Minibinder variants against UPF0102 protein Cpar_0015

A tryptophan in a surface loop is the most distinctive residue of this site on Cpar_0015, a UPF0102 protein from Chlorobaculum parvum. Near it lie a helix face rich in small side chains, several strand residues, and a loop near the C terminus that runs from hydrophobic to acidic.

Target sequence: MHAPQWLGAEGETIAAKYLAAQGYRILDRNYRFHRNEIDIIALDGGVLCFIEVKTRTSIGKGHPAESVTPRKQKEIIRAATGYLAGLDDPWVTCRFDVIAVLAGSLDERSIREYEIEHLKAAFIVADEG

Starting binder sequence: SEKDKQEEQLLKMKIMTKAKQKGMGEKDVLEYRDKLKEEFKAAKAANGKMTLKDFLEIVLEEVKRAQ

Co-folded model of the target and the binder:
């Protein structure tokens, strides 16, 4: 059985609601810079968070955080520099997070049961000089 | 330019990453940012041609070498 196309969008909606409930201010969703995209941009107080949302429908033993690949990390970082360069304040501080939405059961067009794992500062900017 | 601003942001990201790797806590991030802002202000006063990019390159090298 293939994953439904709506699943990713539902997972992003769940993640955005989770972040708002945690006191984050959502600034943008599905931000694009050239061919690169950031799922959610939100403020955690004075820190600008660039957030990748991963939605999965199978859960093994435990919930190991799935790493974002180095290639995907570079894409997110590039998009983040685009967003930040458009701001008037050159001193805005940022962080890169991952939210895993672990779907336990699905309805026809919704995730009925799920768990959230929020990995703050999930990856760093590689120093390639 | 927009390209220069993107490069400045990337340098800032690298600086913050290195500081965190060397033990800076998340609660100290904004204070460290404010310290860097004041240091840039002083550096520019001493050298009016100092750009933010130049300053951030110097800071990155310092953070890489610091213990």
């Amino acid at each position: 059985m293939h994953a439904p196309q709506w699943l990713g969008a539902e997972g992003e909606t769940i993640a955005a609601k989770y972040l708002a409930a945690q006191g984050y201010r959502i600034l943008d969703r599905n931000y694009r810079f050239h061919r690169n995209e950031i799922d959610i941009i939100a403020l955690d107080g004075g820190v600008l968070c660039f957030i990748e949302v991963k939605t999965r429908t199978s859960i093994g033993k435990g919930h190991p955080a799935e790493s974002v690949t180095p290639r995907k990390q570079k894409e997110i970082i590039r998009a983040a520099t685009g967003y930040l360069a458009g701001l008037d304040d050159p001193w805005v501080t940022c962080r890169f997070d991952v939210i895993a939405v672990l779907a336990g059961s699905l309805d026809e067009r919704s995730i009925r049961e799920y768990e959230i794992e929020h990995l703050k500062a999930a990856f760093i900017v590689a120093d390639e000089g | 330019s927009e390209k220069d601003k993107q490069e400045e942001q990337l340098l800032k990201m690298k600086i913050m990453t290195k500081a965190k790797q060397k033990g800076m806590g998340e609660k100290d991030v904004l204070e460290y940012r404010d310290k860097l802002k004041e240091e840039f202000k002083a550096a520019k006063a001493a050298n009016g041609k100092m750009t933010l990019k130049d300053f951030l390159e110097i800071v990155l090298e310092e953070v890489k070498r610091a213990q």

The binder has three helices. Helix 1 runs along the target from Ala85 to Val125, while side chains from all three surround the target's Trp91. All structures and outcomes here are computed predictions, so real binding may differ. Each trial makes one or more replacements in the baseline, the best design up to that point.

Trial 1. K14Q, in helix 1, is predicted to diminish binding and is not kept. The lysine lies loosely beside the target's acidic Asp127 and Glu128, while glutamine stays at the fringe and no longer reaches Asp127. Losing a positive charge near this acidic stretch is a plausible cause.

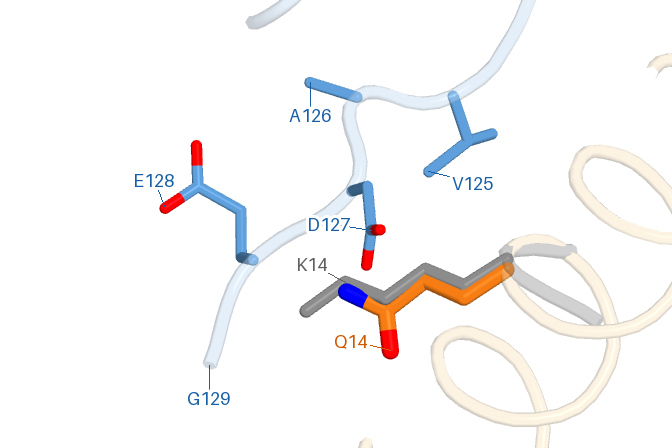
K14Q, with the old side chain in gray, the new one in orange, and target residues Val125 to Gly129 in blue. These views use one predicted model apiece and draw its polar contacts as dashes; the text follows the consensus of the predictions, so the two can differ.

Trial 2. With K64R, in helix 3, predicted affinity is higher. Both side chains form a salt bridge with the target's Asp127, and the binder's Lys18 now forms one too. Arginine's broad charged group may hold the aspartate where both can reach it. K64R enters the baseline.

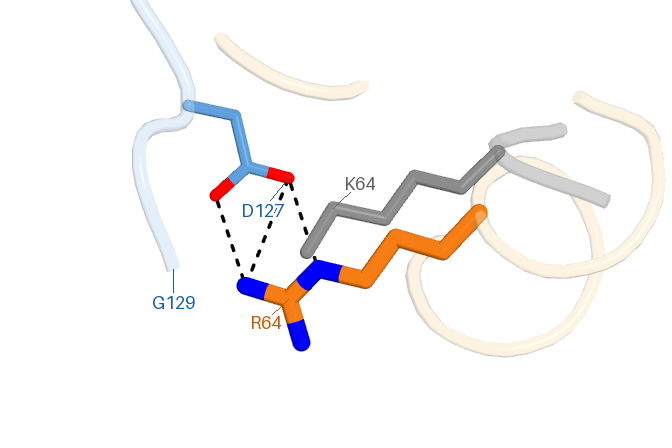
K64R beside target residues Asp127 and Gly129.

Trial 3. T17F, in helix 1, gives much lower predicted affinity. Threonine rests against the target's Ile124 and Val125 and hydrogen bonds to the Val125 backbone. Phenylalanine keeps the nonpolar contact but has no hydroxyl for that bond, and the binder's Arg33 also loses its bond to the target's Trp91 backbone. The spot seems to suit a small hydrogen-bonding side chain, and the baseline stands.

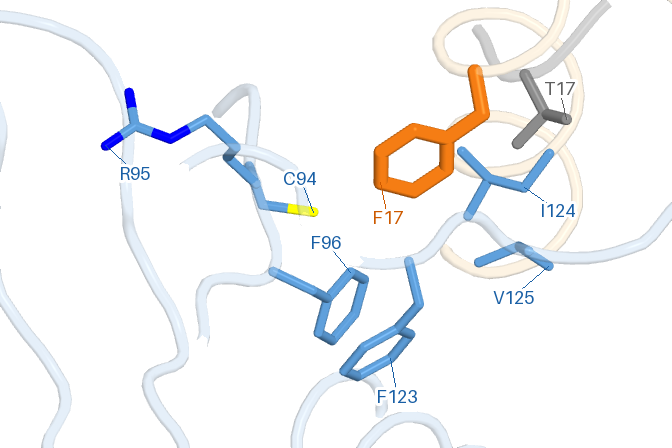
T17F among target residues Cys94 to Phe96 and Phe123 to Val125.

Trial 4. E2F, at the start of helix 1, is predicted to boost binding. Glutamate only grazes the target's Ala85, whereas phenylalanine lies against its Phe33, Gly82 and Ala85. The small residues of the target helix probably leave a flat, nonpolar surface for a ring to cover. The binder's Gln6 also gains a hydrogen bond to the target's Thr81. E2F is carried forward.

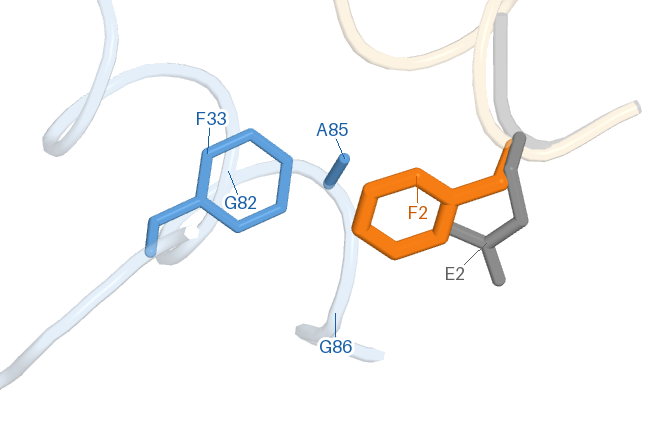
E2F with target residues Phe33, Gly82, Ala85 and Gly86.

Trial 5. For Q6S/R64K, in helices 1 and 3, predicted affinity is lower. Gln6 touches the target's Phe33, Thr81 and Gly82 and hydrogen bonds to Thr81, while the shorter serine hardly reaches this surface. Lys64 keeps the salt bridge to the target's Asp127 but reverses the favorable replacement of trial 2. Both may contribute, and neither is kept.

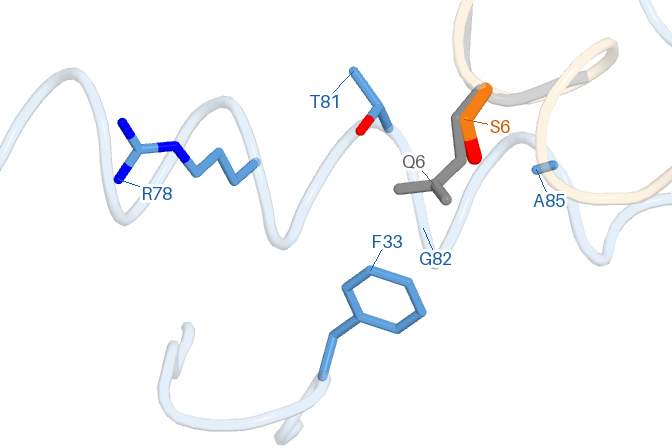
Q6S near target residues Phe33, Thr81, Gly82 and Ala85.

Trial 6. Q9L, in helix 1, is predicted to diminish binding sharply. Glutamine contacts the target's Thr81 and Leu84 and hydrogen bonds to the backbone of its Pro90. Leucine meets Leu84 and Ala85 on the target but cannot make that bond, which probably helps anchor the tryptophan loop. Gln9 stays.

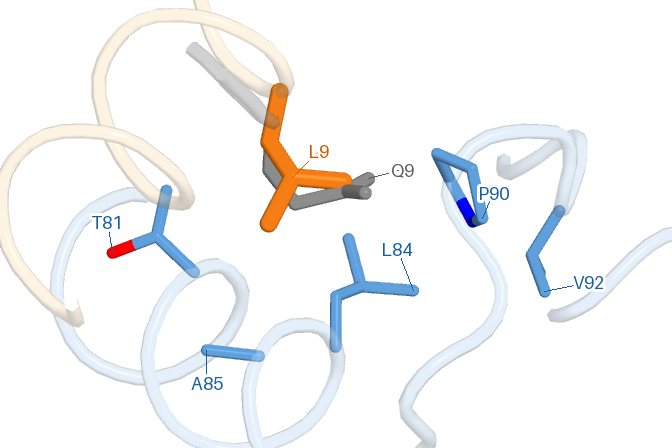
Q9L with target residues Thr81, Leu84, Ala85 and Pro90.

Trial 7. T17S/K20R, both in helix 1, yields higher predicted affinity. Serine preserves threonine's contacts, including the hydrogen bond to the target's Val125 backbone. Lys20 has no consistent partner, but arginine reaches the backbone of the target's Cys94. That new hydrogen bond is a plausible source of the gain, though neither replacement is tested alone. Both join the baseline.

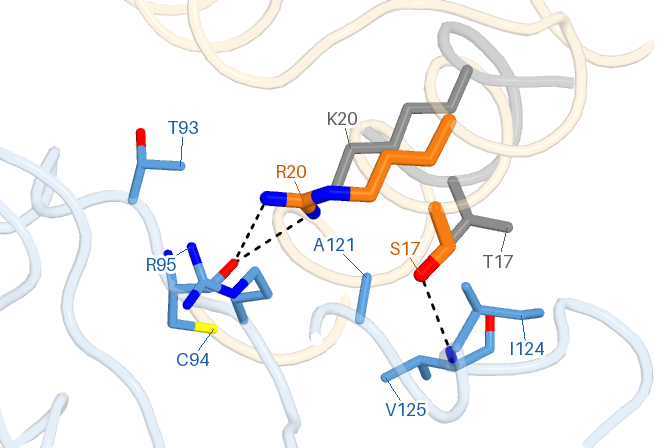
T17S/K20R with target residues Thr93 to Arg95, Ala121, Ile124 and Val125.

Trial 8. With M13Q/F40Y, in helices 1 and 2, predicted affinity is far lower. Met13 sits in a largely nonpolar patch formed by the target's Ala80, Thr81, Cys94, Phe96 and Val125, of which glutamine retains only Cys94 and Val125. Tyrosine at binder position 40 still meets the target's Trp91. Added polarity could be costly at either site, and the pair is discarded.

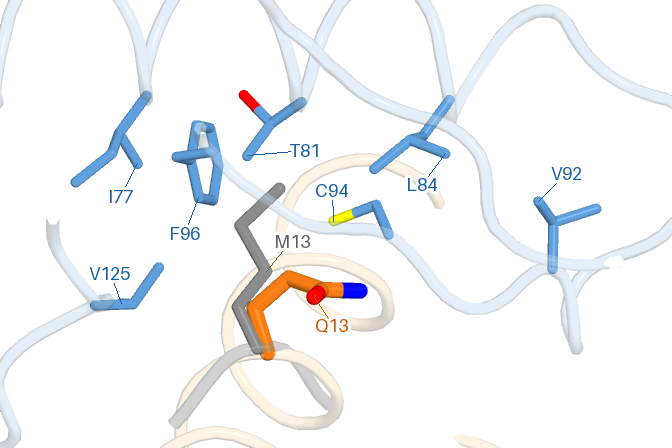
M13Q amid target residues including Thr81, Cys94, Phe96 and Val125.

Trial 9. L30M, in helix 2, leaves predicted affinity about the same. Leucine leans on the target's Val47 and Thr93, while methionine only brushes them, suggesting that a close fit matters little here. The baseline keeps Leu30.

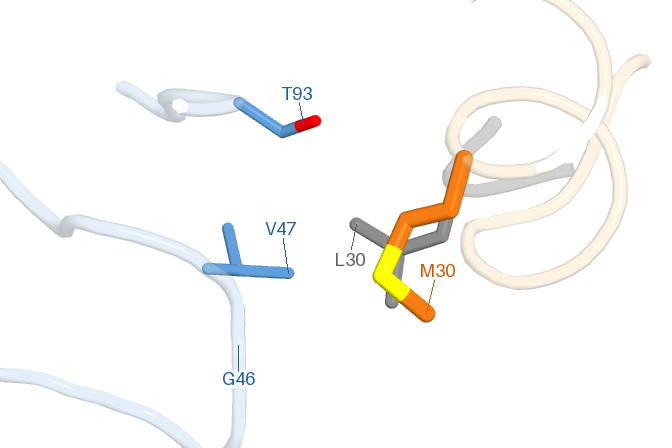
L30M beside target residues Gly46, Val47 and Thr93.

Trial 10. Q6M/Q21G, both in helix 1, makes no clear difference to predicted binding. Methionine gives up the hydrogen bond to the target's Thr81 but spreads onto its Gly82 and Ala85. Glycine loses glutamine's contact with the target's Ile124. The effects may each be small or may cancel, and neither replacement is adopted.

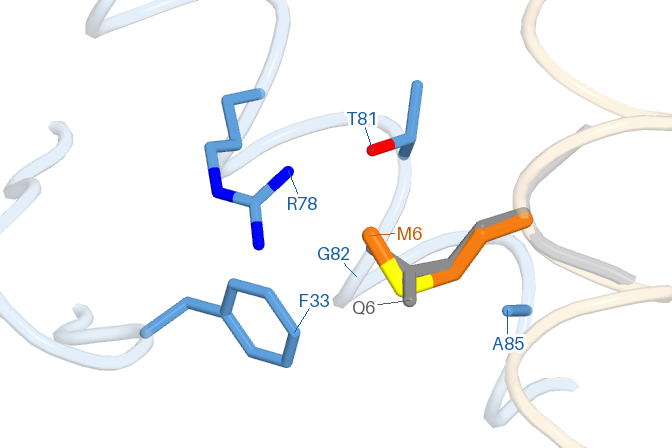
Q6M near target residues Phe33, Thr81, Gly82 and Ala85.

Trial 11. After K18I, in helix 1, predicted affinity is essentially unchanged. Isoleucine gives up lysine's salt bridge to the target's Asp127. That bridge may be dispensable because the binder's Arg64 still pairs with the same aspartate. Lys18 remains in the baseline.

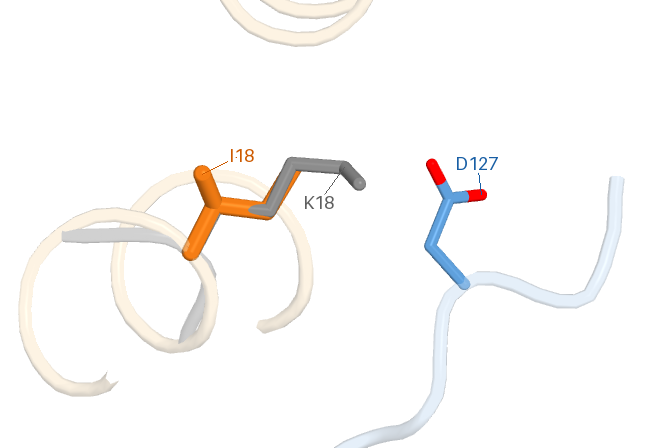
K18I next to target residue Asp127.

Trial 12. F2Y/L36F, in helices 1 and 2, is predicted to bind about as well as the baseline and is not retained. Tyrosine keeps the ring's contacts and adds hydrogen bonds to the target backbone at Gly82 and Gly86. Phenylalanine at position 36 touches the target's Trp91, as leucine does. The new bonds bring no evident net gain, perhaps because they merely replace bonds to water.

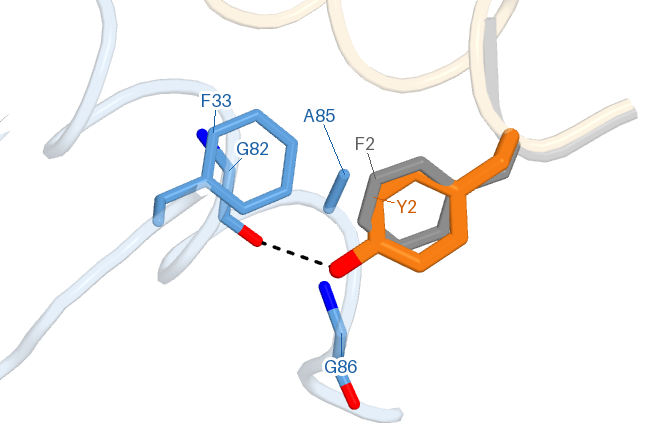
F2Y with target residues Phe33, Gly82, Ala85 and Gly86.

Trial 13. M13L, in helix 1, holds predicted affinity roughly level. On the target, leucine keeps Cys94, Phe96 and Val125 as partners and trades Ala80 and Thr81 for Leu84. The patch appears to accept either hydrophobic side chain. Met13 stays.

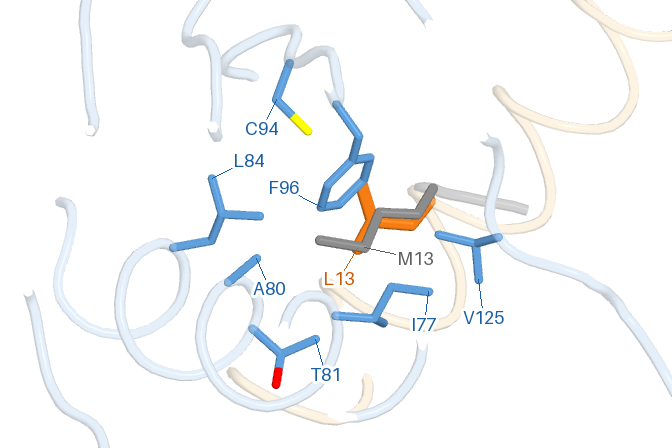
M13L amid target residues including Leu84, Cys94, Phe96 and Val125.

Trial 14. K37V, in helix 2, is predicted to diminish binding greatly. Lysine lies against the target's Trp91, whereas the short, branched valine makes no lasting contact. The binder's Gln9 and Lys12 also lose hydrogen bonds to the target backbone at Pro90 and Val92, respectively. The long lysine probably helps seat the whole loop, and it is kept.

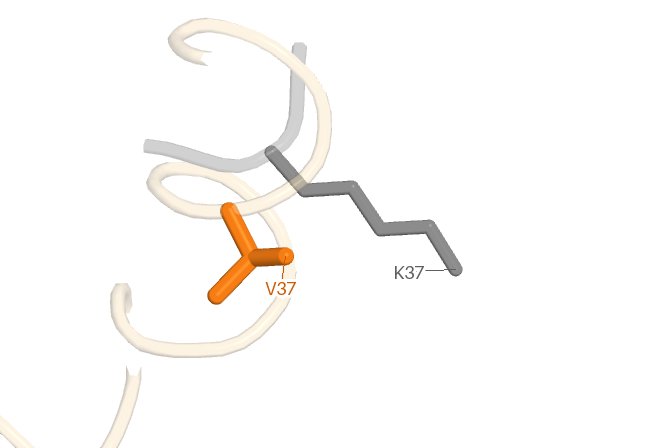
K37V, with the old binder superimposed on the new pose.

Trial 15. With F40I, in helix 2, predicted affinity is much lower. Isoleucine still touches the target's Trp91, so the local contact alone does not explain the drop. Elsewhere, the binder's Lys12 and Arg20 lose hydrogen bonds to the target backbone at Val92 and Cys94, hinting that the aromatic ring helps align the interface. The baseline is unchanged.

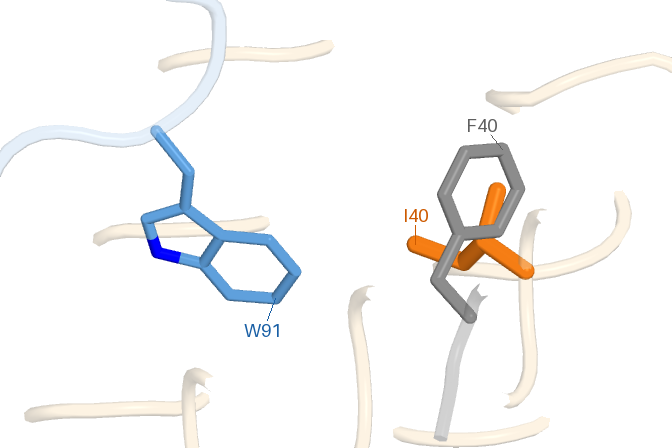
F40I beside target residue Trp91.

Trial 16. Q6N/R20M, both in helix 1, is predicted to diminish binding substantially. Asparagine keeps the hydrogen bond to the target's Thr81 but falls short of its Phe33. Methionine cannot make arginine's bond to the target's Cys94 backbone. A role for that bond would agree with trial 7, but the two losses cannot be separated. Neither replacement is kept.

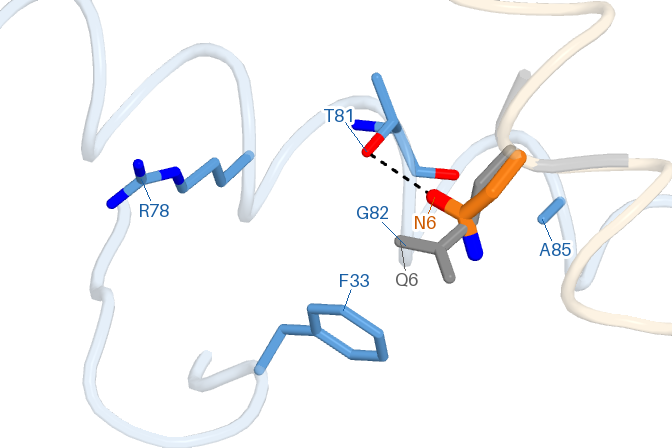
Q6N near target residues Phe33, Arg78 and Thr81.

The best design overall comes from trial 7. It carries E2F/T17S/K20R/K64R, and its predicted affinity is far higher than that of the start, with a confidently modelled interface.

Final binder sequence: SFKDKQEEQLLKMKIMSKARQKGMGEKDVLEYRDKLKEEFKAAKAANGKMTLKDFLEIVLEEVRRAQ

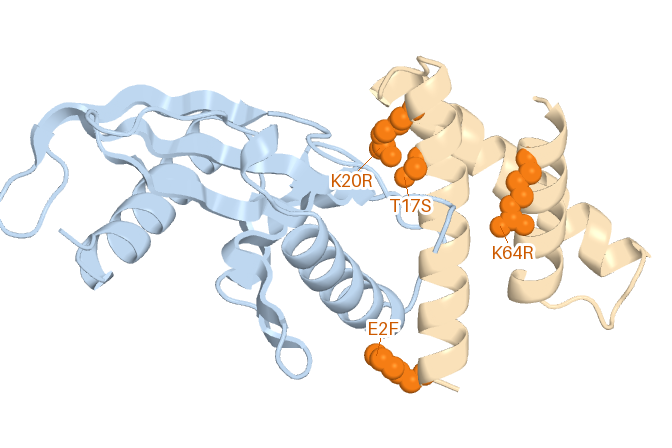
The final complex, with the target in pale blue, the binder in pale orange, and side chains that differ from the start as orange spheres.

The predictions favor a binder that surrounds the target's Trp91 and hydrogen bonds to the nearby backbone. On the binder, that means a long lysine at 37, phenylalanine at 40 and glutamine at 9, probably helped by arginine at 20. Along helix 1 they also favor an aromatic ring at 2, methionine or leucine at 13, a small hydroxyl side chain at 17, and possibly enough length at 6 to reach the target's Phe33. Facing the target's acidic Asp127 region, they prefer lysine at 14 and arginine at 64, while binder positions 18 and 30 tolerate the replacements tried.

They disfavor exchanging a backbone hydrogen bond for hydrophobic bulk, placing short branched side chains at 37 or 40, and removing the charge at 14. Less certainly, they also disfavor adding polarity at 13 or 40.